# Mutating a nanobody against a pentapeptide repeat protein

The surface covered by this nanobody was a patch of neighbouring loops on an archaeal pentapeptide repeat-containing protein. Aromatic rings lay among glycines, alanines and asparagines, together with several charged side chains. All structures and binding changes described here were computed predictions, not laboratory observations.

Target sequence: MEIEQHGKTYEIKPGADLKGANLERADLKGANLERADLLGADLYFANLKEADLRGADLKEANLLGANLKGAYLEEADLEGANLYGAYLEEADLLGANLKEADLRQANLLEANLEDIMYSAETQYSEGSILDNYIKKKSIKI

Starting nanobody: EVQLVESGGGLVQAGGSLRLSCVASGINISNNALAWYRQPPGNERDWVATILRDYTDYADSVKGRFTVSRDNAKNTLYLQMNSLEPEDTATYYCWDHYHEIWGQGTLVTVSS

A model of the two together, with the target as the first chain:
């Protein structure tokens, strides 16, 4: 799969080198990006619905408003990613790294949050699904 | 049936104003990322404006002239277009990013 963004052509495949890529508002629905390097990529309002991002490096990616409904994010590295307002409904985040990520206003309905990593800098809305998950995990200590 | 229906297009003189509406049916748009796009005659569809809750963003060509807003009670997205230029002539479409649904479009013609 190839897409063209801002005069540059990107190859969309497992293990793709997309470091710093400008993919804002790109249509990546169902794309296979398993273990892709998306470090610092701009995915602002991108469509990633049902995309395979298992084990992808998304550190510091801009995912503001991205549609990730039903995406596969198992063991993805989202450290420091901007997920403000992202749609993560039914997304699989098993073992994902959310340290320092911004998940304020994200929709996590029916997302799988088992074994996520998070830190004091991870941002989320009070009363959100992530807030409740973290509170529950703290009680089980 | 899920639909987005635009209205408010028409013929306007340069320097004039129009307000476009996009009414949703069959879905609730109150928390969705919504956008306006436009397709000038003979050209591709271009992004114009985005709204996500209180966050808004605009294409450089329309900043300061266009304002996107919504009324959740009416399930409606708006685009207020001021200081219109002939280059704003296009079919305007609304887009629901979450549901991946386009409206049918409303034609705006700006005469010189």
């Amino acid at each position: 799969m190839e897409i063209e963004q801002h005069g540059k052509t990107y190859e969309i495949k497992p293990g793709a080198d997309l470091k710093g890529a400008n993919l804002e508002r790109a249509d990546l629905k169902g794309a296979n990006l398993e273990r892709a390097d998306l470090l610092g990529a701009d995915l602002y309002f991108a469509n990633l619905k049902e995309a395979d991002l298992r084990g992808a490096d998304l550190k510091e990616a801009n995912l503001l408003g991205a549609n990730l409904k039903g995406a596969y994010l198992e063991e993805a590295d989202l450290e420091g990613a901007n997920l403000y307002g992202a749609y993560l409904e039914e997304a699989d985040l098993l073992g994902a790294n959310l340290k320092e990520a911004d998940l304020r206003q994200a929709n996590l309905l029916e997302a799988n949050l088992e074994d996520i990593m998070y830190s004091a800098e991870t941002q989320y809305s009070e009363g959100s699904i992530l807030d409740n998950y973290i509170k529950k995990k703290s009680i089980k200590i | 049936e899920v639909q987005l229906v635009e209205s408010g297009g028409g013929l306007v003189q340069a320097g004039g104003s129009l307000r476009l509406s996009c009414v949703a049916s069959g879905i609730n748009i109150s928390n969705n990322a919504l956008a306006w796009y436009r397709q000038p005659p003979g050209n591709e569809r271009d992004w114009v404006a985005t709204i996500l809750r209180d966050y808004t963003d605009y294409a450089d060509s329309v900043k300061g002239r266009f304002t996107v807003s919504r009324d959740n009670a009416k399930n409606t997205l708006y685009l207020q277009m001021n200081s219109l230029e002939p280059e704003d002539t296009a079919t305007y479409y609304c887009w629901d990013h979450y549901h991946e649904i386009w409206g049918q479009g409303t034609l705006v013609t700006v005469s010189s």

The nanobody met this patch mainly through its three binding loops, CDR1, CDR2 and CDR3. Each round mutated the best design so far.

## Round 1: alanine 33 to methionine

Changing alanine 33 to methionine in CDR1 made the modelled interaction much weaker. Ala33 had rested against the target's Phe45 and Tyr87, with a backbone hydrogen bond to the latter. The mutant could not be placed reliably, perhaps because the longer side chain lacked room, and it was discarded.

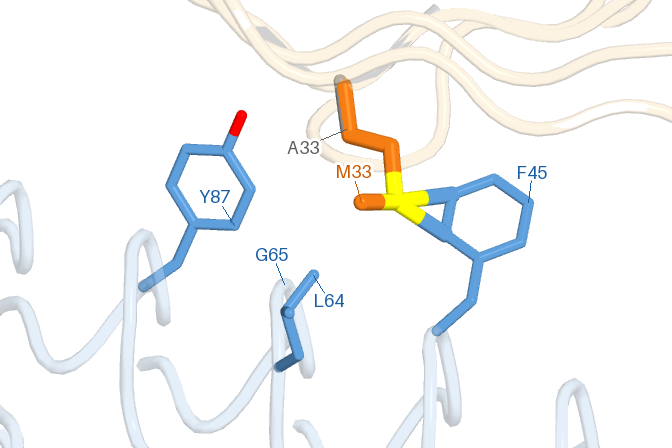
Alanine 33 to methionine, with the old side chain gray, the new one orange and target residues, including Phe45 and Tyr87, blue. Dashes in these pictures mark polar contacts in a single prediction; the text counts only contacts that most of the models share.

## Round 2: asparagine 32 to aspartate

The modelled interface improved with asparagine 32 to aspartate, and this CDR1 mutation was kept. Both side chains only grazed the target's Tyr87. Elsewhere, binder Tyr98 gained packing against target Glu89, while binder His97 lost a hydrogen bond to the target's Phe45 backbone. These shifts did not clearly explain the gain.

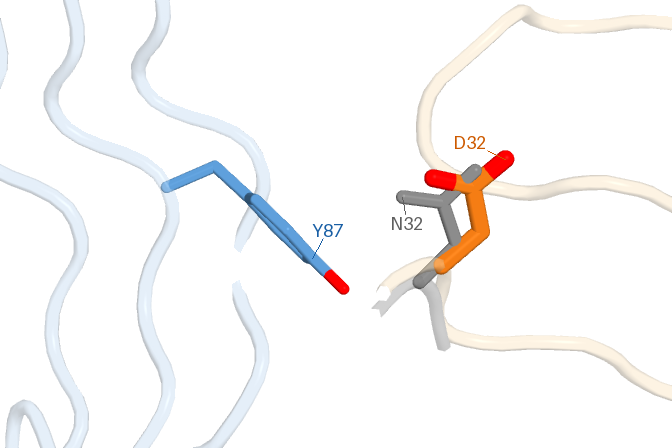
Asparagine 32 to aspartate, beside target Tyr87.

## Round 3: histidine 97 to asparagine, tyrosine 98 to phenylalanine

Together, histidine 97 to asparagine and tyrosine 98 to phenylalanine in CDR3 made the modelled interaction stronger, and both were carried forward. His97 had hydrogen-bonded to the target backbone at Gly65 and Asn67, whereas Asn97 did so at Phe45 and Gly65. Lacking a hydroxyl, Phe98 gave up the hydrogen bond to target Glu89 and lay against Gly65 and Asn67 as well as Tyr87.

Binder Thr50 also gained a hydrogen bond to target Tyr44, while CDR1 lost its backbone bonds to target Tyr87. Neither mutation could be credited alone.

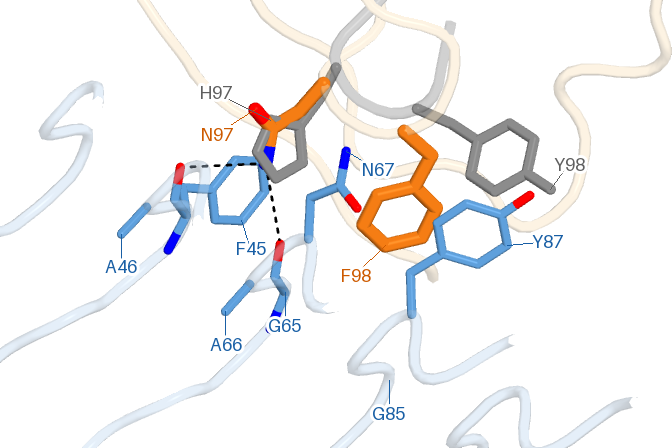
Histidine 97 to asparagine and tyrosine 98 to phenylalanine, with target Phe45, Gly65, Asn67 and Tyr87.

## Round 4: arginine 53 to phenylalanine

Mutating arginine 53 to phenylalanine in CDR2 improved the modelled interface, giving a new best design so far. Both residues packed against the target's Tyr84 and Gln105, although only arginine hydrogen-bonded to Gln105. An aromatic ring beside Tyr84 was probably worth more than that bond.

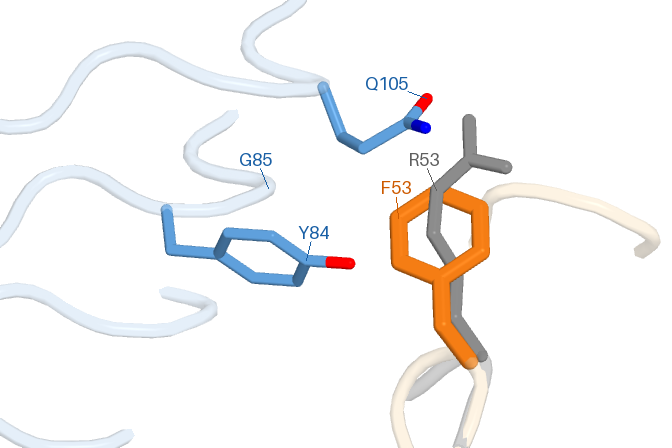
Arginine 53 to phenylalanine, near target Tyr84, Gly85 and Gln105.

## Round 5: phenylalanine 98 to glutamine

With phenylalanine 98 to glutamine, the modelled interaction got weaker. Gln98 preserved the backbone hydrogen bond to target Asn67 and the contact with Tyr87, but no longer packed against Gly65 and Asn67. A flexible, polar side chain seemed a poor substitute for the flat ring, so Phe98 stayed.

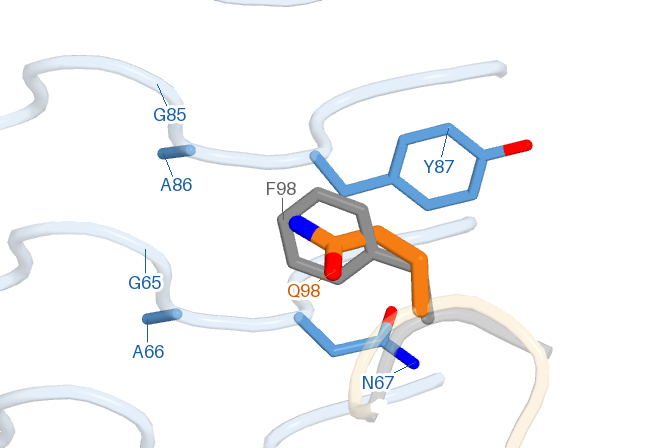
Phenylalanine 98 to glutamine, with target Gly65, Asn67 and Tyr87.

## Round 6: threonine 50 to leucine, asparagine 97 to aspartate

Pairing threonine 50 to leucine in CDR2 with asparagine 97 to aspartate made the modelled interface deteriorate sharply. No dependable binding arrangement emerged, and both were dropped. Leucine could not reproduce threonine's hydrogen bond to target Tyr44, and aspartate lacked the amide that lets asparagine donate hydrogen bonds to a backbone. Either loss might have mattered.

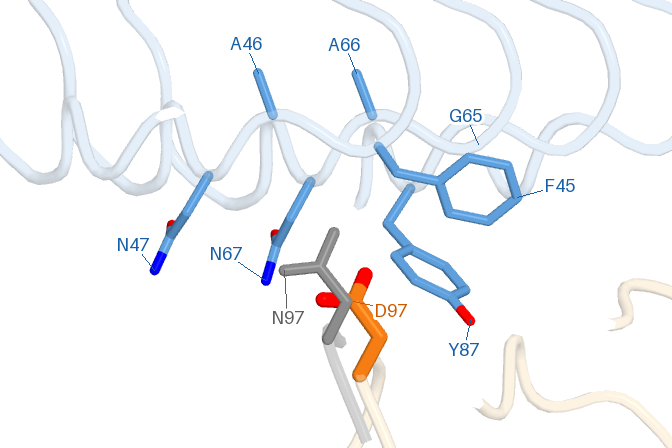
Asparagine 97 to aspartate, near target Phe45, Gly65 and Asn67.

## Round 7: alanine 33 to glycine

Trimming alanine 33 to glycine left the modelled interaction weaker, so alanine remained. Its methyl group had nestled against the target's Phe45 and Gly65, whereas glycine hardly reached Phe45. Taken with the methionine result, this suggested a small space that was worth filling.

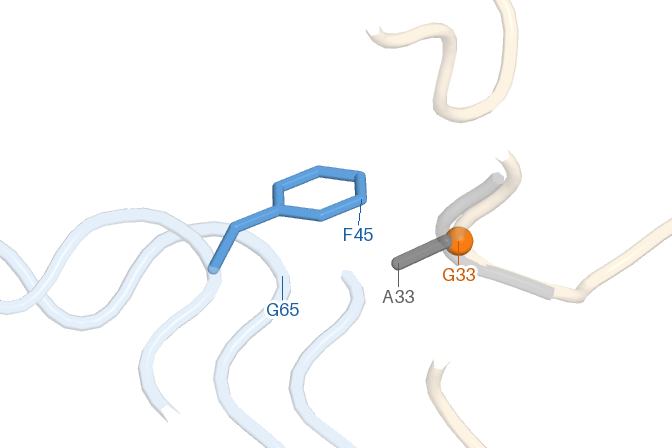
Alanine 33 to glycine, beside target Phe45 and Gly65.

## Round 8: glutamate 100 to histidine

Glutamate 100 to histidine, in CDR3, produced a far weaker modelled interaction and was rejected. Glu100 had formed salt bridges with the target's Lys29 and Lys49, plus a hydrogen bond to Asn47. Histidine hydrogen-bonded to target Asn47 and Asn67, but this apparently could not replace a negative charge beside the lysines.

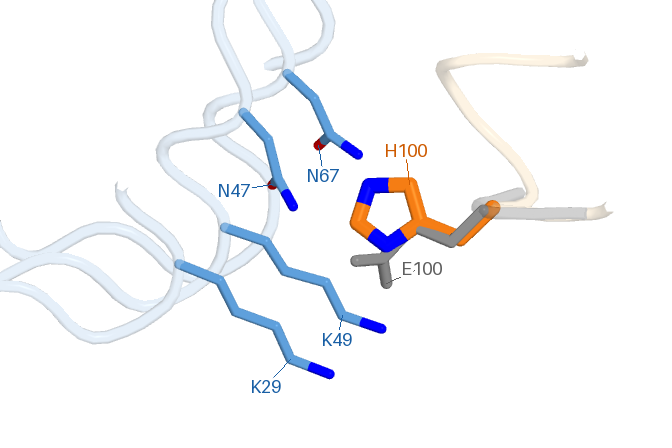
Glutamate 100 to histidine, with target Lys29, Asn47, Lys49 and Asn67.

## Round 9: asparagine 97 to arginine, phenylalanine 98 to tyrosine

After asparagine 97 to arginine and phenylalanine 98 to tyrosine, the modelled interface deteriorated severely, and neither was kept. The old pair had gripped the target around Gly65 and Asn67, while the new design's placement was uncertain. Tyrosine had been accommodated earlier, making arginine's bulk and charge plausible suspects, though arginine was not tested alone.

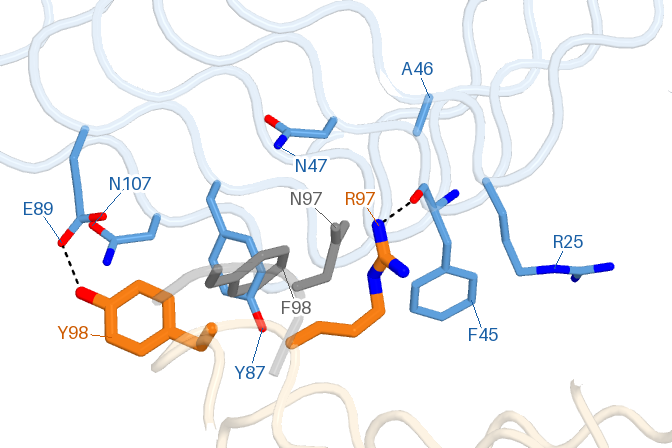
Asparagine 97 to arginine and phenylalanine 98 to tyrosine, near target Phe45, Asn47, Tyr87 and Glu89.

## Round 10: phenylalanine 53 to methionine, glutamate 100 to methionine

Combining phenylalanine 53 to methionine with glutamate 100 to methionine made the modelled interaction much weaker. Met53 still touched the target's Tyr84 and Gln105. Met100 lay against target Lys29, Asn47 and Lys49 without the salt bridges or hydrogen bond. The missing charge was a likely cause, though losing the ring may have contributed. Both mutations were discarded.

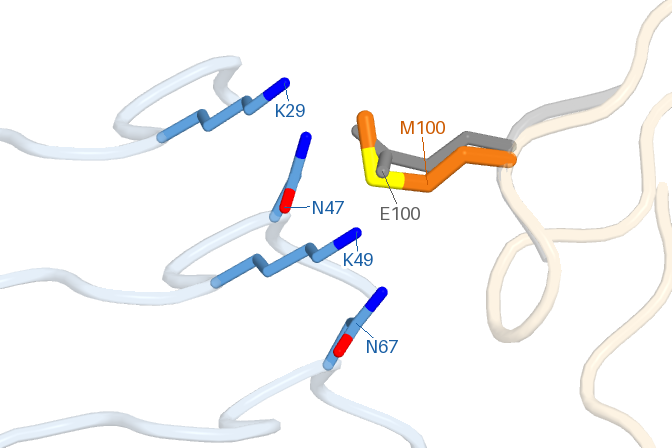
Glutamate 100 to methionine, among target Lys29, Asn47 and Lys49.

## Round 11: asparagine 97 to valine, phenylalanine 98 to tyrosine

Asparagine 97 to valine came with phenylalanine 98 to tyrosine, and the modelled interface deteriorated greatly. Valine lost the side-chain hydrogen bonds to the target backbone at Phe45 and Gly65. Tyrosine exchanged packing on target Gly65 and Asn67 for contact with Lys69 and a hydrogen bond to Glu89. CDR1 regained its bonds to target Tyr87, evidently without compensating, and the pair was set aside.

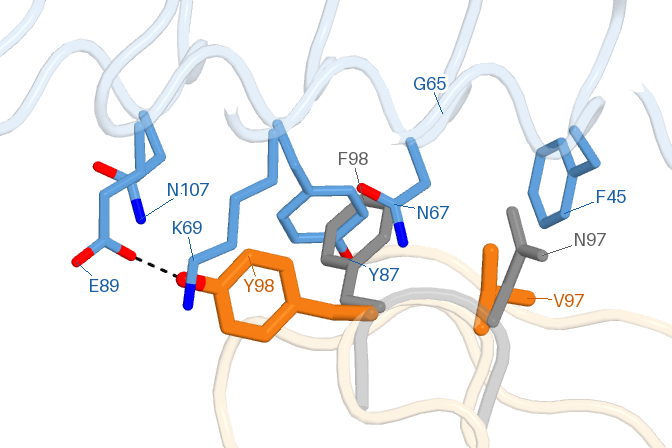
Asparagine 97 to valine and phenylalanine 98 to tyrosine, with target Phe45, Gly65, Lys69 and Glu89.

## Round 12: tyrosine 55 to phenylalanine, phenylalanine 98 to asparagine

With tyrosine 55 to phenylalanine in CDR2 and phenylalanine 98 to asparagine, the modelled interaction got weaker, so neither was retained. Phe55 stayed on target Leu64 but traded Tyr84 for Tyr44. Asn98 kept contact with target Tyr87 but left Gly65 and Asn67, hydrogen-bonding to Lys69 instead. The two effects could not be separated.

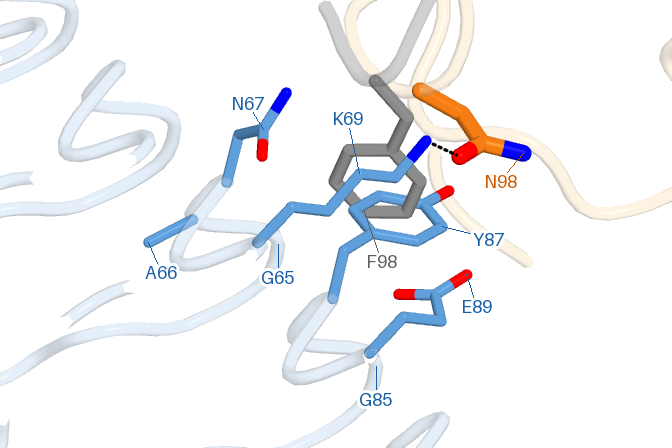
Phenylalanine 98 to asparagine, near target Gly65, Asn67, Lys69 and Tyr87.

## Round 13: leucine 52 to tyrosine

Switching leucine 52 to tyrosine in CDR2 caused a large deterioration of the modelled interface, and leucine stayed. It had rested on target Gly85, while tyrosine also reached Phe45 and Gly65 and hydrogen-bonded to the Gly85 backbone. However, binder Thr50 lost its hydrogen bond to target Tyr44, and binder Asp57 lost its packing there. The larger ring may have made its contacts at its neighbours' expense.

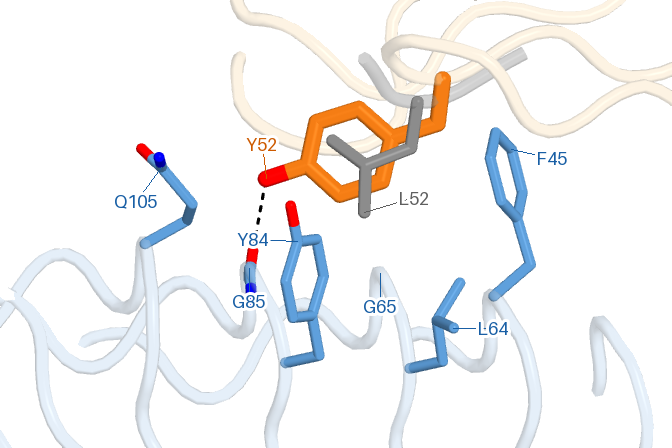
Leucine 52 to tyrosine, with target Phe45, Gly65 and Gly85.

## Round 14: leucine 52 to histidine, phenylalanine 98 to tryptophan

Leucine 52 to histidine plus phenylalanine 98 to tryptophan left the modelled interaction far weaker, and both were dropped. His52 added contact with target Gly65 and a hydrogen bond to the Gly85 backbone. Trp98 still met target Tyr87 but lost the packing on Gly65 and Asn67. Either ring might have been the wrong shape for its site.

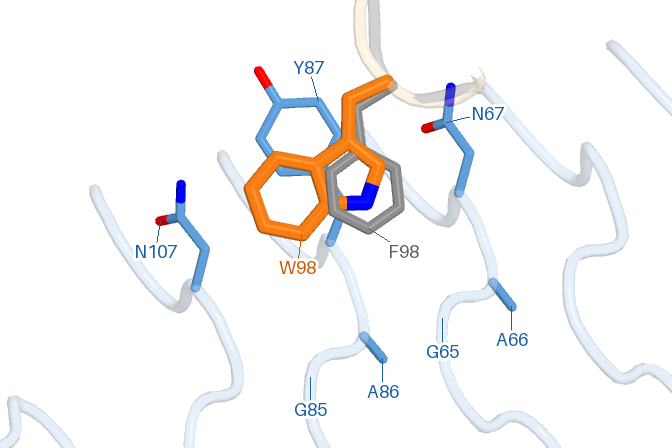
Phenylalanine 98 to tryptophan, beside target Gly65, Asn67 and Tyr87.

## Round 15: phenylalanine 98 to arginine

On changing phenylalanine 98 to arginine, the modelled interface deteriorated sharply. Arginine gained a salt bridge with target Glu89 but, like glutamine, gave up packing against Gly65 and Asn67. Binder Tyr55 also lost contact with target Tyr84. The new charge pair seemed to be worth less than the lost packing, and Phe98 remained.

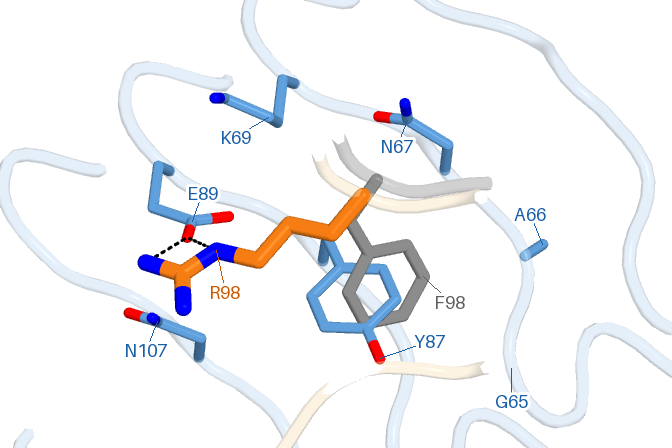
Phenylalanine 98 to arginine, with target Gly65, Asn67, Tyr87 and Glu89.

## Round 16: phenylalanine 53 to asparagine

Phenylalanine 53 to asparagine gave a weaker modelled interaction and was not kept. The shorter side chain only brushed the target's Tyr84 and Gln105, supporting the idea that the ring's packing there was useful.

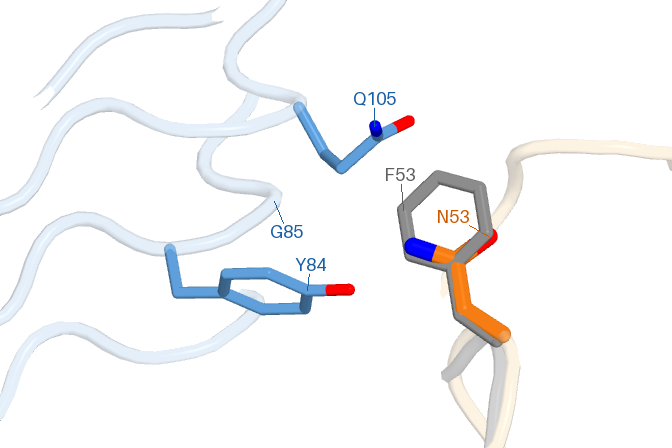
Phenylalanine 53 to asparagine, near target Tyr84 and Gln105.

## Round 17: phenylalanine 53 to lysine, glutamate 100 to tyrosine

Introducing phenylalanine 53 to lysine alongside glutamate 100 to tyrosine made the modelled interaction much weaker. The nanobody had no trustworthy placement, and the pair was rejected. Removing both the ring beside target Tyr84 and the charge beside target Lys29 and Lys49 plausibly cost it two anchors at once.

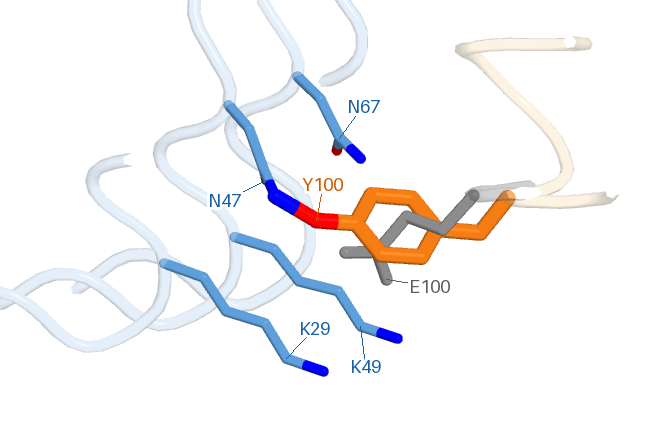
Glutamate 100 to tyrosine, with target Lys29, Asn47 and Lys49.

## What this target wants from a binder

The best design overall came from round 4 and combined asparagine 32 to aspartate, arginine 53 to phenylalanine, histidine 97 to asparagine and tyrosine 98 to phenylalanine. Its modelled interaction was far stronger than the starting nanobody's, and its interface was predicted with confidence.

Final nanobody: EVQLVESGGGLVQAGGSLRLSCVASGINISNDALAWYRQPPGNERDWVATILFDYTDYADSVKGRFTVSRDNAKNTLYLQMNSLEPEDTATYYCWDNFHEIWGQGTLVTVSS

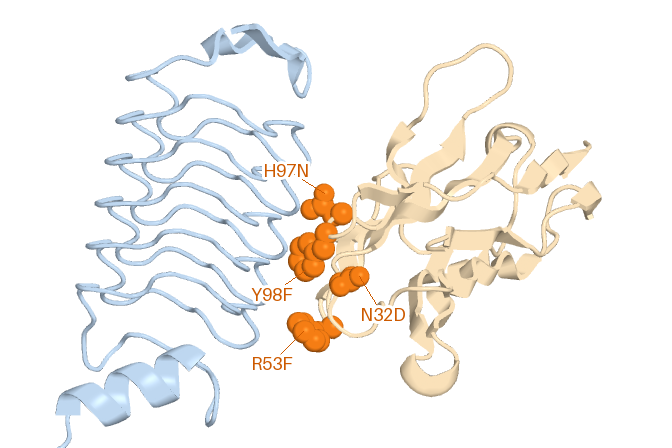
The final complex, with the target pale blue, the binder pale orange and the side chains that differ from the start as orange spheres.

In CDR3, the predictions favored a negative charge at position 100, facing the target's Lys29 and Lys49. They also favored Asn97, bonding to the target backbone, paired with Phe98, lying across target Gly65, Asn67 and Tyr87.

In the other loops, they preferred alanine at 33, leucine at 52 and an aromatic ring at 53 beside target Tyr84. Binder Asp32 helped for unclear reasons. Binder Thr50 and Tyr55 covered target Tyr44 and Leu64 respectively, but neither was mutated alone.

The changes to avoid, according to these predictions, were removing the charge at 100, replacing the phenyl rings at 53 or 98 with polar side chains, shrinking position 33, and adding bulk at 33 or 52. An extra hydrogen bond or salt bridge was no guarantee of stronger predicted binding when existing packing was lost.